# Nanobody variants against a carrier domain-containing protein

The target, a carrier domain-containing protein (possibly just one domain of it): MNTAPRYIALRRILSESARLDVPVDQIEDATDLYDHGLSSLATVQIMLAVEDAFDIEIPDAMLTRRLFQSIDSLAAAVLSLAVNKAEV

The starting nanobody: EVQLVESGGRLVRTGGSLRLSCAASGFTVSTSDMGWFRQAPGKEREVVAAILGPEGRTTHASFVKGRFTISRDNAKNTVYLQMNSLKPEDTAVYYCAAEFRDESGERAWDEYWGQGTQVTVSS

Folding the sequences together gives this model.
């Protein structure tokens, strides 16, 4: 389980928005979220929460099933989109 | 019994307008998450717009920004998608989806889908 700040924030967002069939602390970073009941409307909630939390805008081309596949995929997108900002 | 019934899809010319309706029964639209999705042949289903929860926060995909507007009429338990300035790229089956939320946010929320309504935009 990655403890970087972006992973902690993503796990909080998922716990509030994703309505998964297990608690988020039982989900590994690479676990397929769709296997745990991630719904299409939940991905909309997560997208909005991620944009708000990280002050980013996720481009349409990135809004695919793959983006929401795992905590790792969300974390990679956040990192990629924050490349022009001081990120530690 | 939960049902979502979409209507309003038809053939229109480029630049035209349509209004899609999603009549809901078996649950209350005003407290639910509601959305419009679309799927063109050979493509993945993608979100078009959503209206979320009792506060009614709306979001629209950037590819429809300024052209499509989601709204709801709580008295009619119905969600709408107003589609303006239609383009051939908007050709797809449009689906209404719902996810219920209780005040506690308990598990076992189900995602429900309508049958879809075909929108075809000719050049």
């Amino acid at each position: 389980m990655n403890t970087a700040p972006r992973y902690i924030a993503l796990r909080r967002i998922l716990s509030e928005s994703a309505r998964l069939d297990v608690p988020v602390d039982q989900i590994e970073d690479a676990t397929d979220l769709y296997d745990h009941g991630l719904s299409s409307l939940a991905t909309v909630q997560i997208m909005l929460a991620v944009e708000d939390a990280f002050d980013i805008e996720i481009p349409d081309a990135m809004l695919t099933r793959r983006l929401f596949q795992s905590i790792d995929s969300l974390a990679a997108a956040v990192l990629s989109l924050a490349v022009n900002k001081a990120e530690v | 019994e939960v049902q979502l019934v979409e209507s309003g899809g038809r053939l229109v010319r480029t630049g035209g307008s349509l209004r899609l309706s999603c009549a809901a029964s078996g649950f209350t639209v005003s407290t639910s998450d509601m959305g419009w999705f679309r799927q063109a042949p050979g493509k993945e289903r993608e979100v078009v717009a959503a209206i979320l929860g009792p506060e009614g926060r709306t979001t629209h995909a950037s590819f429809v920004k300024g052209r499509f507007t989601i709204s709801r009429d709580n008295a009619k338990n119905t969600v709408y998608l107003q589609m303006n300035s239609l383009k051939p790229e908007d050709t797809a089956v449009y689906y209404c989806a719902a996810e219920f939320r209780d005040e506690s946010g308990e598990r076992a929320w189900d995602e429900y889908w309508g049958q879809g309504t075909q929108v075809t935009v000719s050049s």

The site includes the target's S39, in a loop, and a helical stretch bearing polar S40 and Q45, hydrophobic L41, A42, V44 and L48, and acidic D52. The target's R19, D60 and R65 add further charges. Numbering is sequential along each chain and follows no antibody scheme.

All structures and binding outcomes here are computational estimates, and none has been measured. Each candidate makes one change to the parent, the best nanobody so far, and is compared with it.

## 1. R107G

Q: Would you keep or drop the candidate with R107G, in CDR3?

A: Keep it; predicted binding improves, and it becomes the parent. Neither arginine nor glycine makes steady contact with the target. Elsewhere, binder S62 gains a backbone hydrogen bond to target D60, so the benefit may be indirect.

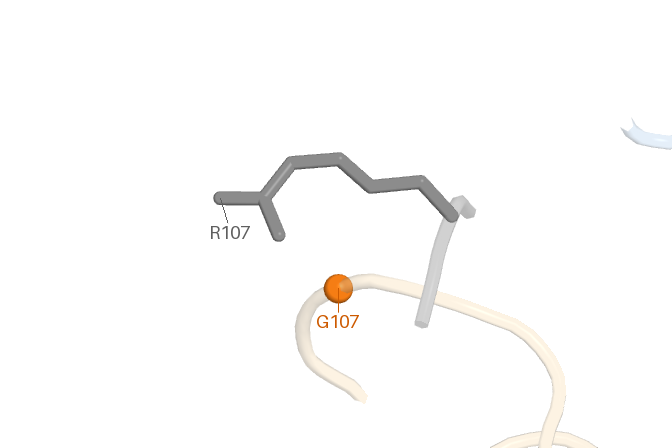
R107G, with the old residue gray and the new one orange; target residues, otherwise blue, are too distant to appear. Only one of the repeated predictions is pictured each time, with dashes for its possible hydrogen bonds; the discussion ignores those that don't recur across predictions.

## 2. E111L

Q: What is your best estimate: does E111L, in CDR3, strengthen, weaken or preserve binding?

A: Weakens it greatly, by this estimate. The parent's E111 rests against target S39 and hydrogen-bonds to the backbone of target S40 and L41. A leucine side chain cannot accept those bonds, which may be why the candidate cannot be placed reliably on the target.

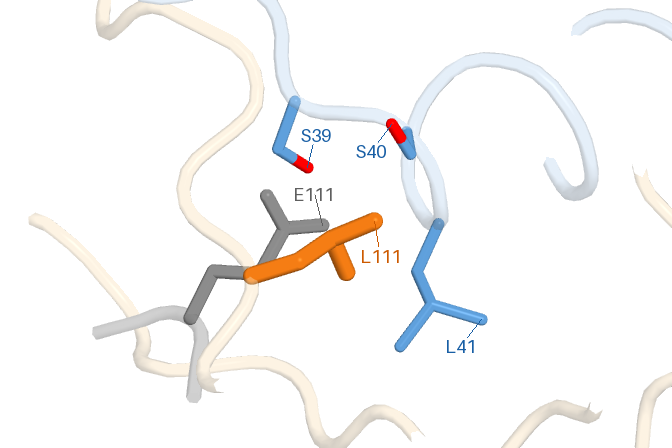
E111L, overlaid on the parent's pose beside target S39, S40 and L41.

## 3. E99I

Q: Is E99I, in CDR3, affinity-enhancing, affinity-reducing or affinity-neutral?

A: Strongly affinity-reducing, as predicted. In the parent, E99 forms a salt bridge with target R19, hydrogen-bonds to target S39 and lies against target L41. Isoleucine offers hydrophobic surface but neither polar interaction, and no dependable binding arrangement emerges.

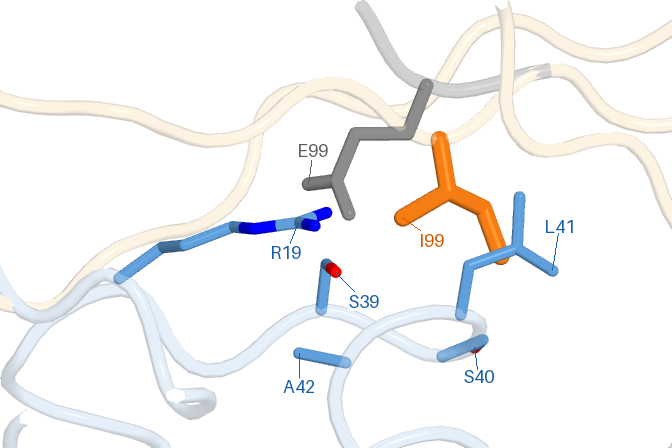
E99I, overlaid on the parent's pose near target R19, S39 and L41.

## 4. E99L

Q: Should E99L be considered a downgrade from the parent?

A: Yes, a large predicted downgrade. Leucine branches differently from isoleucine, yet the nanobody's placement is again uncertain. The shared problem is probably the loss of the carboxylate that engages target R19 and S39.

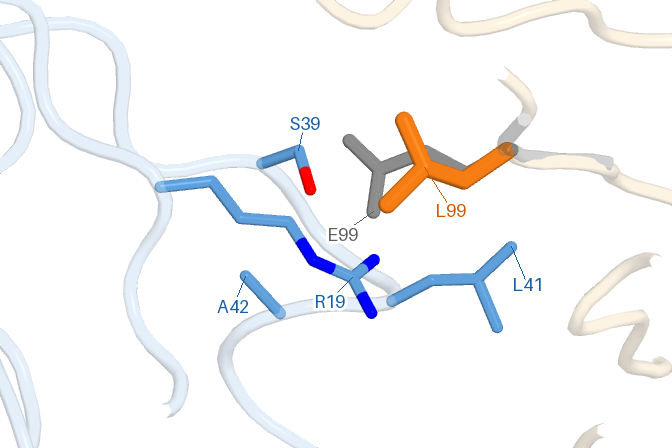
E99L, overlaid on the parent's pose near target R19, S39, L41 and A42.

## 5. R57L

Q: Does R57L, in CDR2, raise, lower or preserve binding?

A: Lowers it, in the model. Binder R57 lies along target L48 and forms a salt bridge with target D52. Leucine loses the charge pair and only grazes L48, while binder L52 loses contact with target Q45. Arginine seems to suit this spot through both reach and charge.

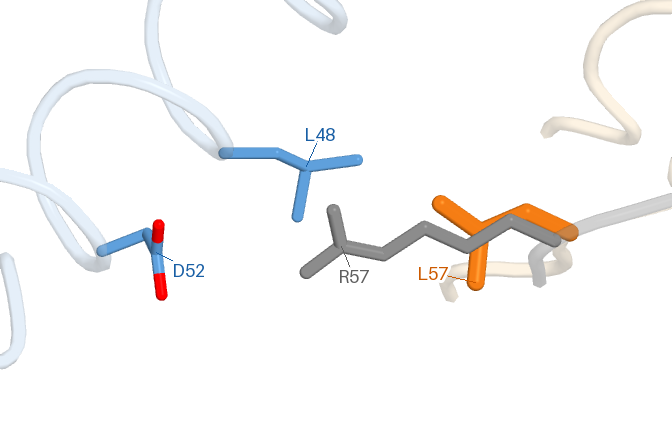
R57L beside target L48 and D52.

## 6. W109D

Q: Would you keep or drop W109D, in CDR3?

A: Drop it; predicted binding suffers. Binder W109 sits against target R19, and aromatic rings generally pair well with arginine's flat, charged tip. Aspartate has the complementary charge but makes no lasting contact, perhaps because it is too short.

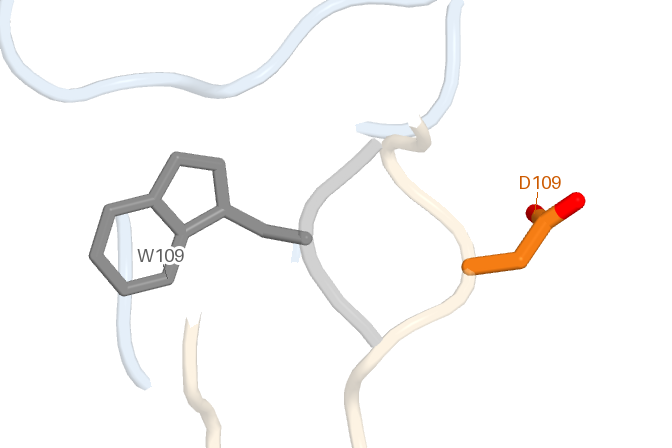
W109D, with the parent overlaid on the new pose and no target residue near enough to draw.

## 7. L52V

Q: By your estimate, does L52V, in CDR2, strengthen, weaken or preserve binding?

A: Weakens it, according to the prediction. Both leucine and valine touch target Q45, so the contacts do not explain the loss. The shorter valine may simply fit less snugly.

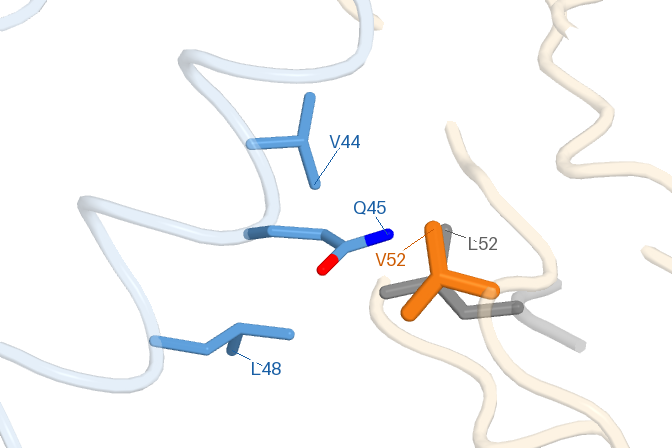
L52V beside target V44, Q45 and L48.

## 8. D33L

Q: How would you categorise D33L, in CDR1: affinity-enhancing, affinity-reducing or affinity-neutral?

A: Affinity-reducing, by a wide computed margin. The parent's D33 makes a salt bridge with target R19 and a hydrogen bond to target Q45. Leucine's side chain can supply neither, a likely reason the candidate finds no convincing position on the target.

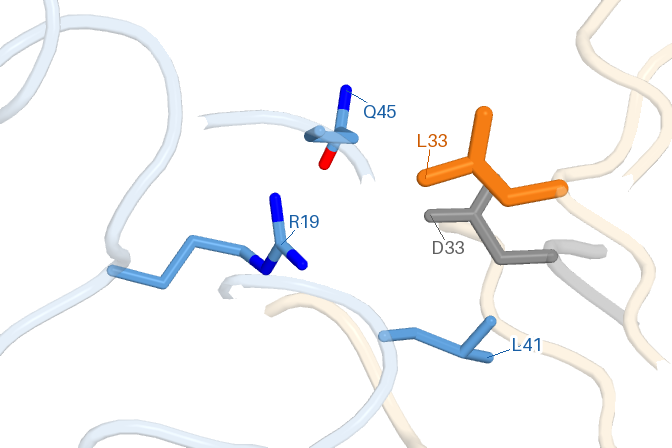
D33L near target R19, L41 and Q45.

## 9. D110T

Q: Is D110T, in CDR3, a downgrade from the parent?

A: No, a predicted upgrade, and the parent now carries R107G and D110T. Neither aspartate nor threonine steadily touches the target, so contacts leave the gain unexplained. An effect on the loop between binder W109 and E111 is one possibility.

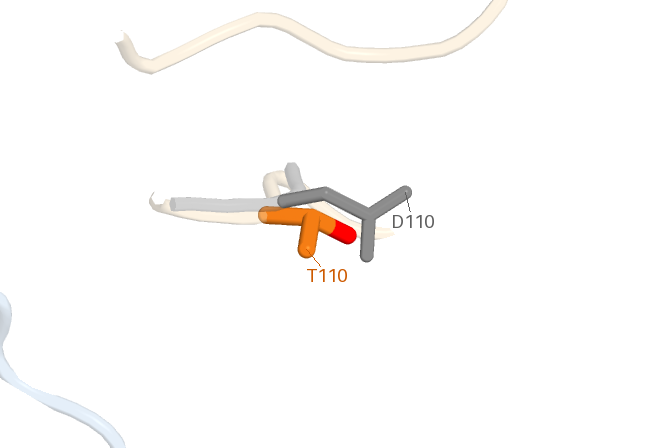
D110T, with no target residue close enough to show.

## 10. E106G

Q: Does E106G, in CDR3, raise, lower or preserve binding?

A: Roughly preserves it, as computed, and the change is not carried forward. This position has no persistent target contact before or after, which suggests that the glutamate contributes little to the interface.

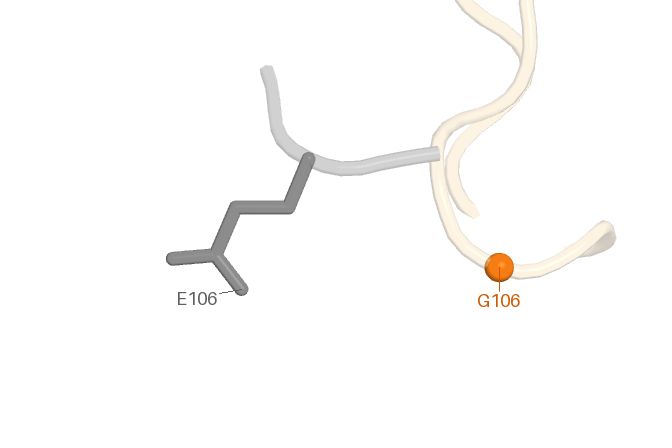
E106G, with the parent overlaid on the new pose and no target residue in range.

## 11. W109I

Q: Should the candidate with W109I be kept or dropped?

A: Drop it; predicted binding suffers badly. The tryptophan that meets target R19 is gone, and the complex can no longer be modelled with confidence. Since isoleucine is also hydrophobic, the broad aromatic face may be what counts.

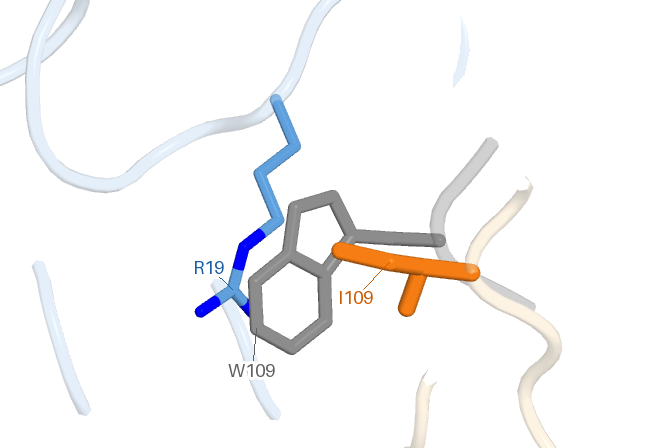
W109I near target R19.

## 12. D33Y

Q: Would you estimate that D33Y strengthens, weakens or preserves binding?

A: Weakens it sharply, by this estimate. Tyrosine leans on target Q45 but loses aspartate's hydrogen bond to it, along with the salt bridge to target R19. Binder E99 gains packing against R19, while binder S62 loses its backbone hydrogen bond to target D60. As with leucine, bulk appears to be a poor substitute for a small acid.

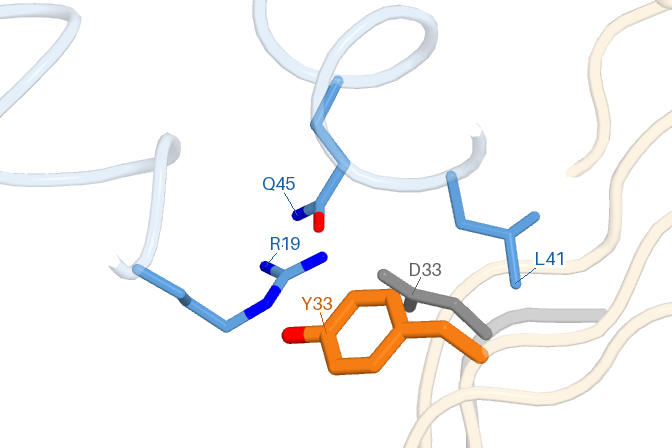
D33Y near target R19, L41 and Q45.

## 13. W109E

Q: Which describes W109E: affinity-enhancing, affinity-reducing or affinity-neutral?

A: Severely affinity-reducing, in the prediction. Glutamate hardly reaches target R19, where tryptophan rested, and binder R101 now lies near that same arginine, possibly adding repulsion. Aspartate, isoleucine and glutamate all fall short here, which points to the missing ring as the common cause.

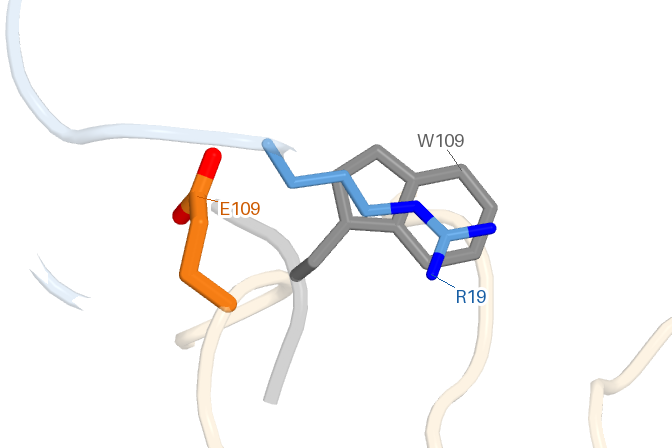
W109E near target R19.

## 14. E99Y

Q: Does E99Y count as a downgrade from the parent?

A: Yes, a steep downgrade in predicted binding. No trustworthy placement is found. Tyrosine can hydrogen-bond, but it lacks glutamate's charge for target R19 and may be too bulky beside target S39 and L41.

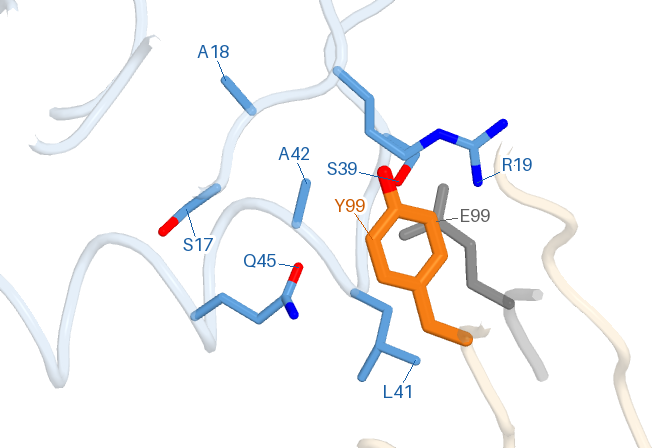
E99Y among target residues including R19, S39, L41 and Q45.

## 15. G105N

Q: Will G105N, in CDR3, raise, lower or preserve binding?

A: Raises it, in the model, so G105N joins R107G and D110T in the parent. Neither glycine nor asparagine holds a target contact. Elsewhere, binder framework residue E44 gains a hydrogen bond to the backbone of target R65, and binder L52 stops resting on target Q45. The change may act indirectly, by adjusting how the nanobody sits.

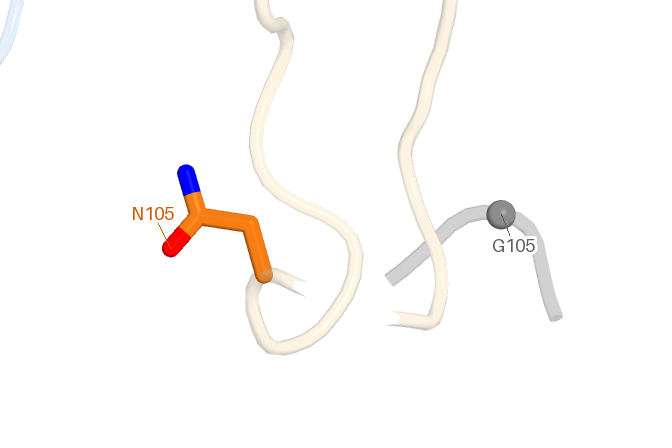
G105N, with the previous parent overlaid on the new pose and no target residue nearby.

## 16. E111D

Q: Would you keep E111D or drop it?

A: Drop it; computed binding suffers heavily. Binder E111 fits against target S39 and S40 and hydrogen-bonds to the backbone of target S40 and L41. Aspartate keeps the charge but is one carbon shorter, and it merely brushes S39 and S40. Together with E111L, this suggests that the position needs both a carboxylate and the length to deliver it.

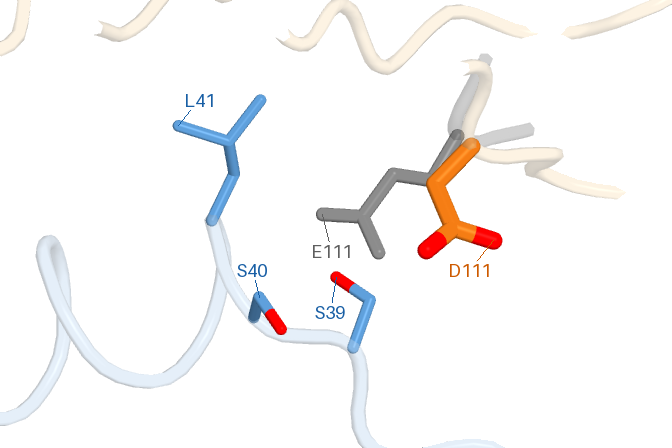
E111D beside target S39, S40 and L41.

## 17. R57G

Q: What is your estimate for R57G: does it strengthen, weaken or preserve binding?

A: Weakens it, by this calculation. With no side chain, glycine gives up both the packing against target L48 and the salt bridge to target D52. As with R57L, the penalty is smaller than those at binder positions 33, 99 and 111, suggesting a supporting role.

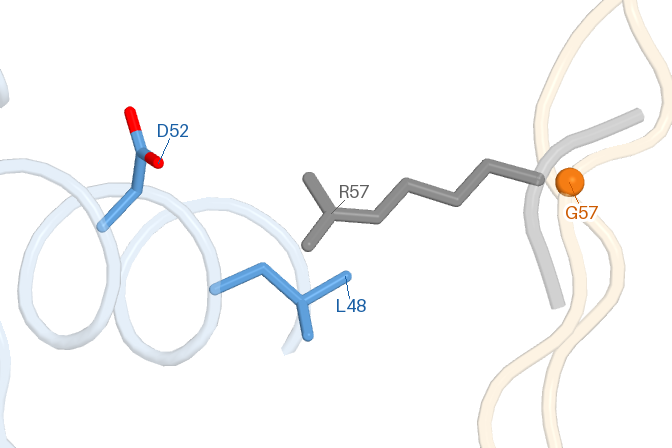
R57G near target L48 and D52.

## 18. E99R

Q: Would you class E99R as affinity-enhancing, affinity-reducing or affinity-neutral?

A: Affinity-reducing, with a large predicted loss. Arginine settles against target L41 and A42 but lacks glutamate's bonds to target R19 and S39. Binder D33 also loses its bonds to target R19 and Q45, as does binder E44 to target R65. New contacts from binder A97 to target L41 and from binder E111 to target S39 do not compensate. Every replacement tried at position 99 removes the negative charge, the likeliest shared cause.

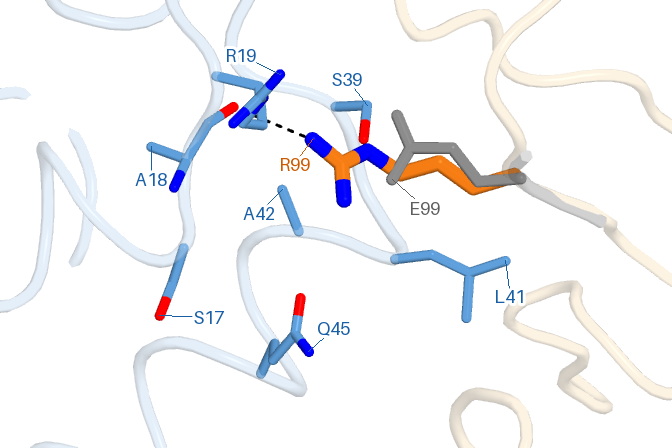
E99R among target residues including R19, S39, L41 and A42.

## The best design and what the target favors

The best design carries G105N, R107G and D110T. It is predicted to bind far better than the start, with a confidently modelled interface.

Its sequence: EVQLVESGGRLVRTGGSLRLSCAASGFTVSTSDMGWFRQAPGKEREVVAAILGPEGRTTHASFVKGRFTISRDNAKNTVYLQMNSLKPEDTAVYYCAAEFRDESNEGAWTEYWGQGTQVTVSS

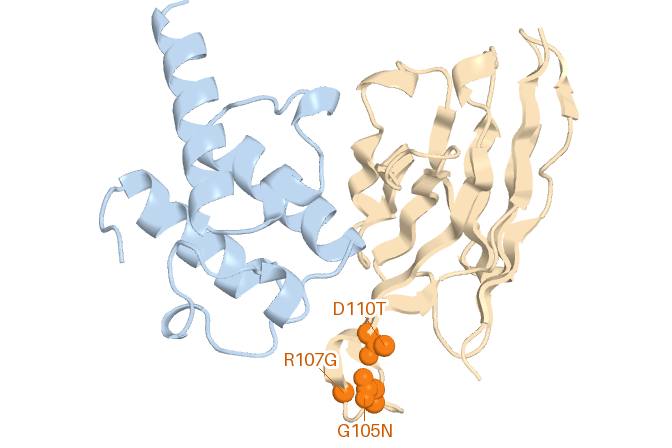
The final complex, with the target pale blue, the binder pale orange and the side chains that differ from the start as orange spheres.

The predictions favor precisely placed acids on the binder: D33 for target R19 and Q45, E99 for target R19 and S39, and E111 for the backbone of target S40 and L41. They also favor aromatic W109 against target R19, long, positive R57 across target L48 and D52, and leucine over valine at binder position 52.

The binder's framework completes the modelled interface, though no candidate tests it. F37 and W113 meet target S40, V47 meets target V44, T59 meets target L48, S62 and F63 engage target D60, and E44 reaches target R65.

The predictions argue against replacing the binder's acids at 33, 99 and 111 with hydrophobic or aromatic residues, reversing the charge at 99, shortening 111, or removing the ring at 109 or the arginine at 57. The predicted gains all come from CDR3 positions without steady target contact, favoring designs that preserve the contacting side chains and vary the loop around them.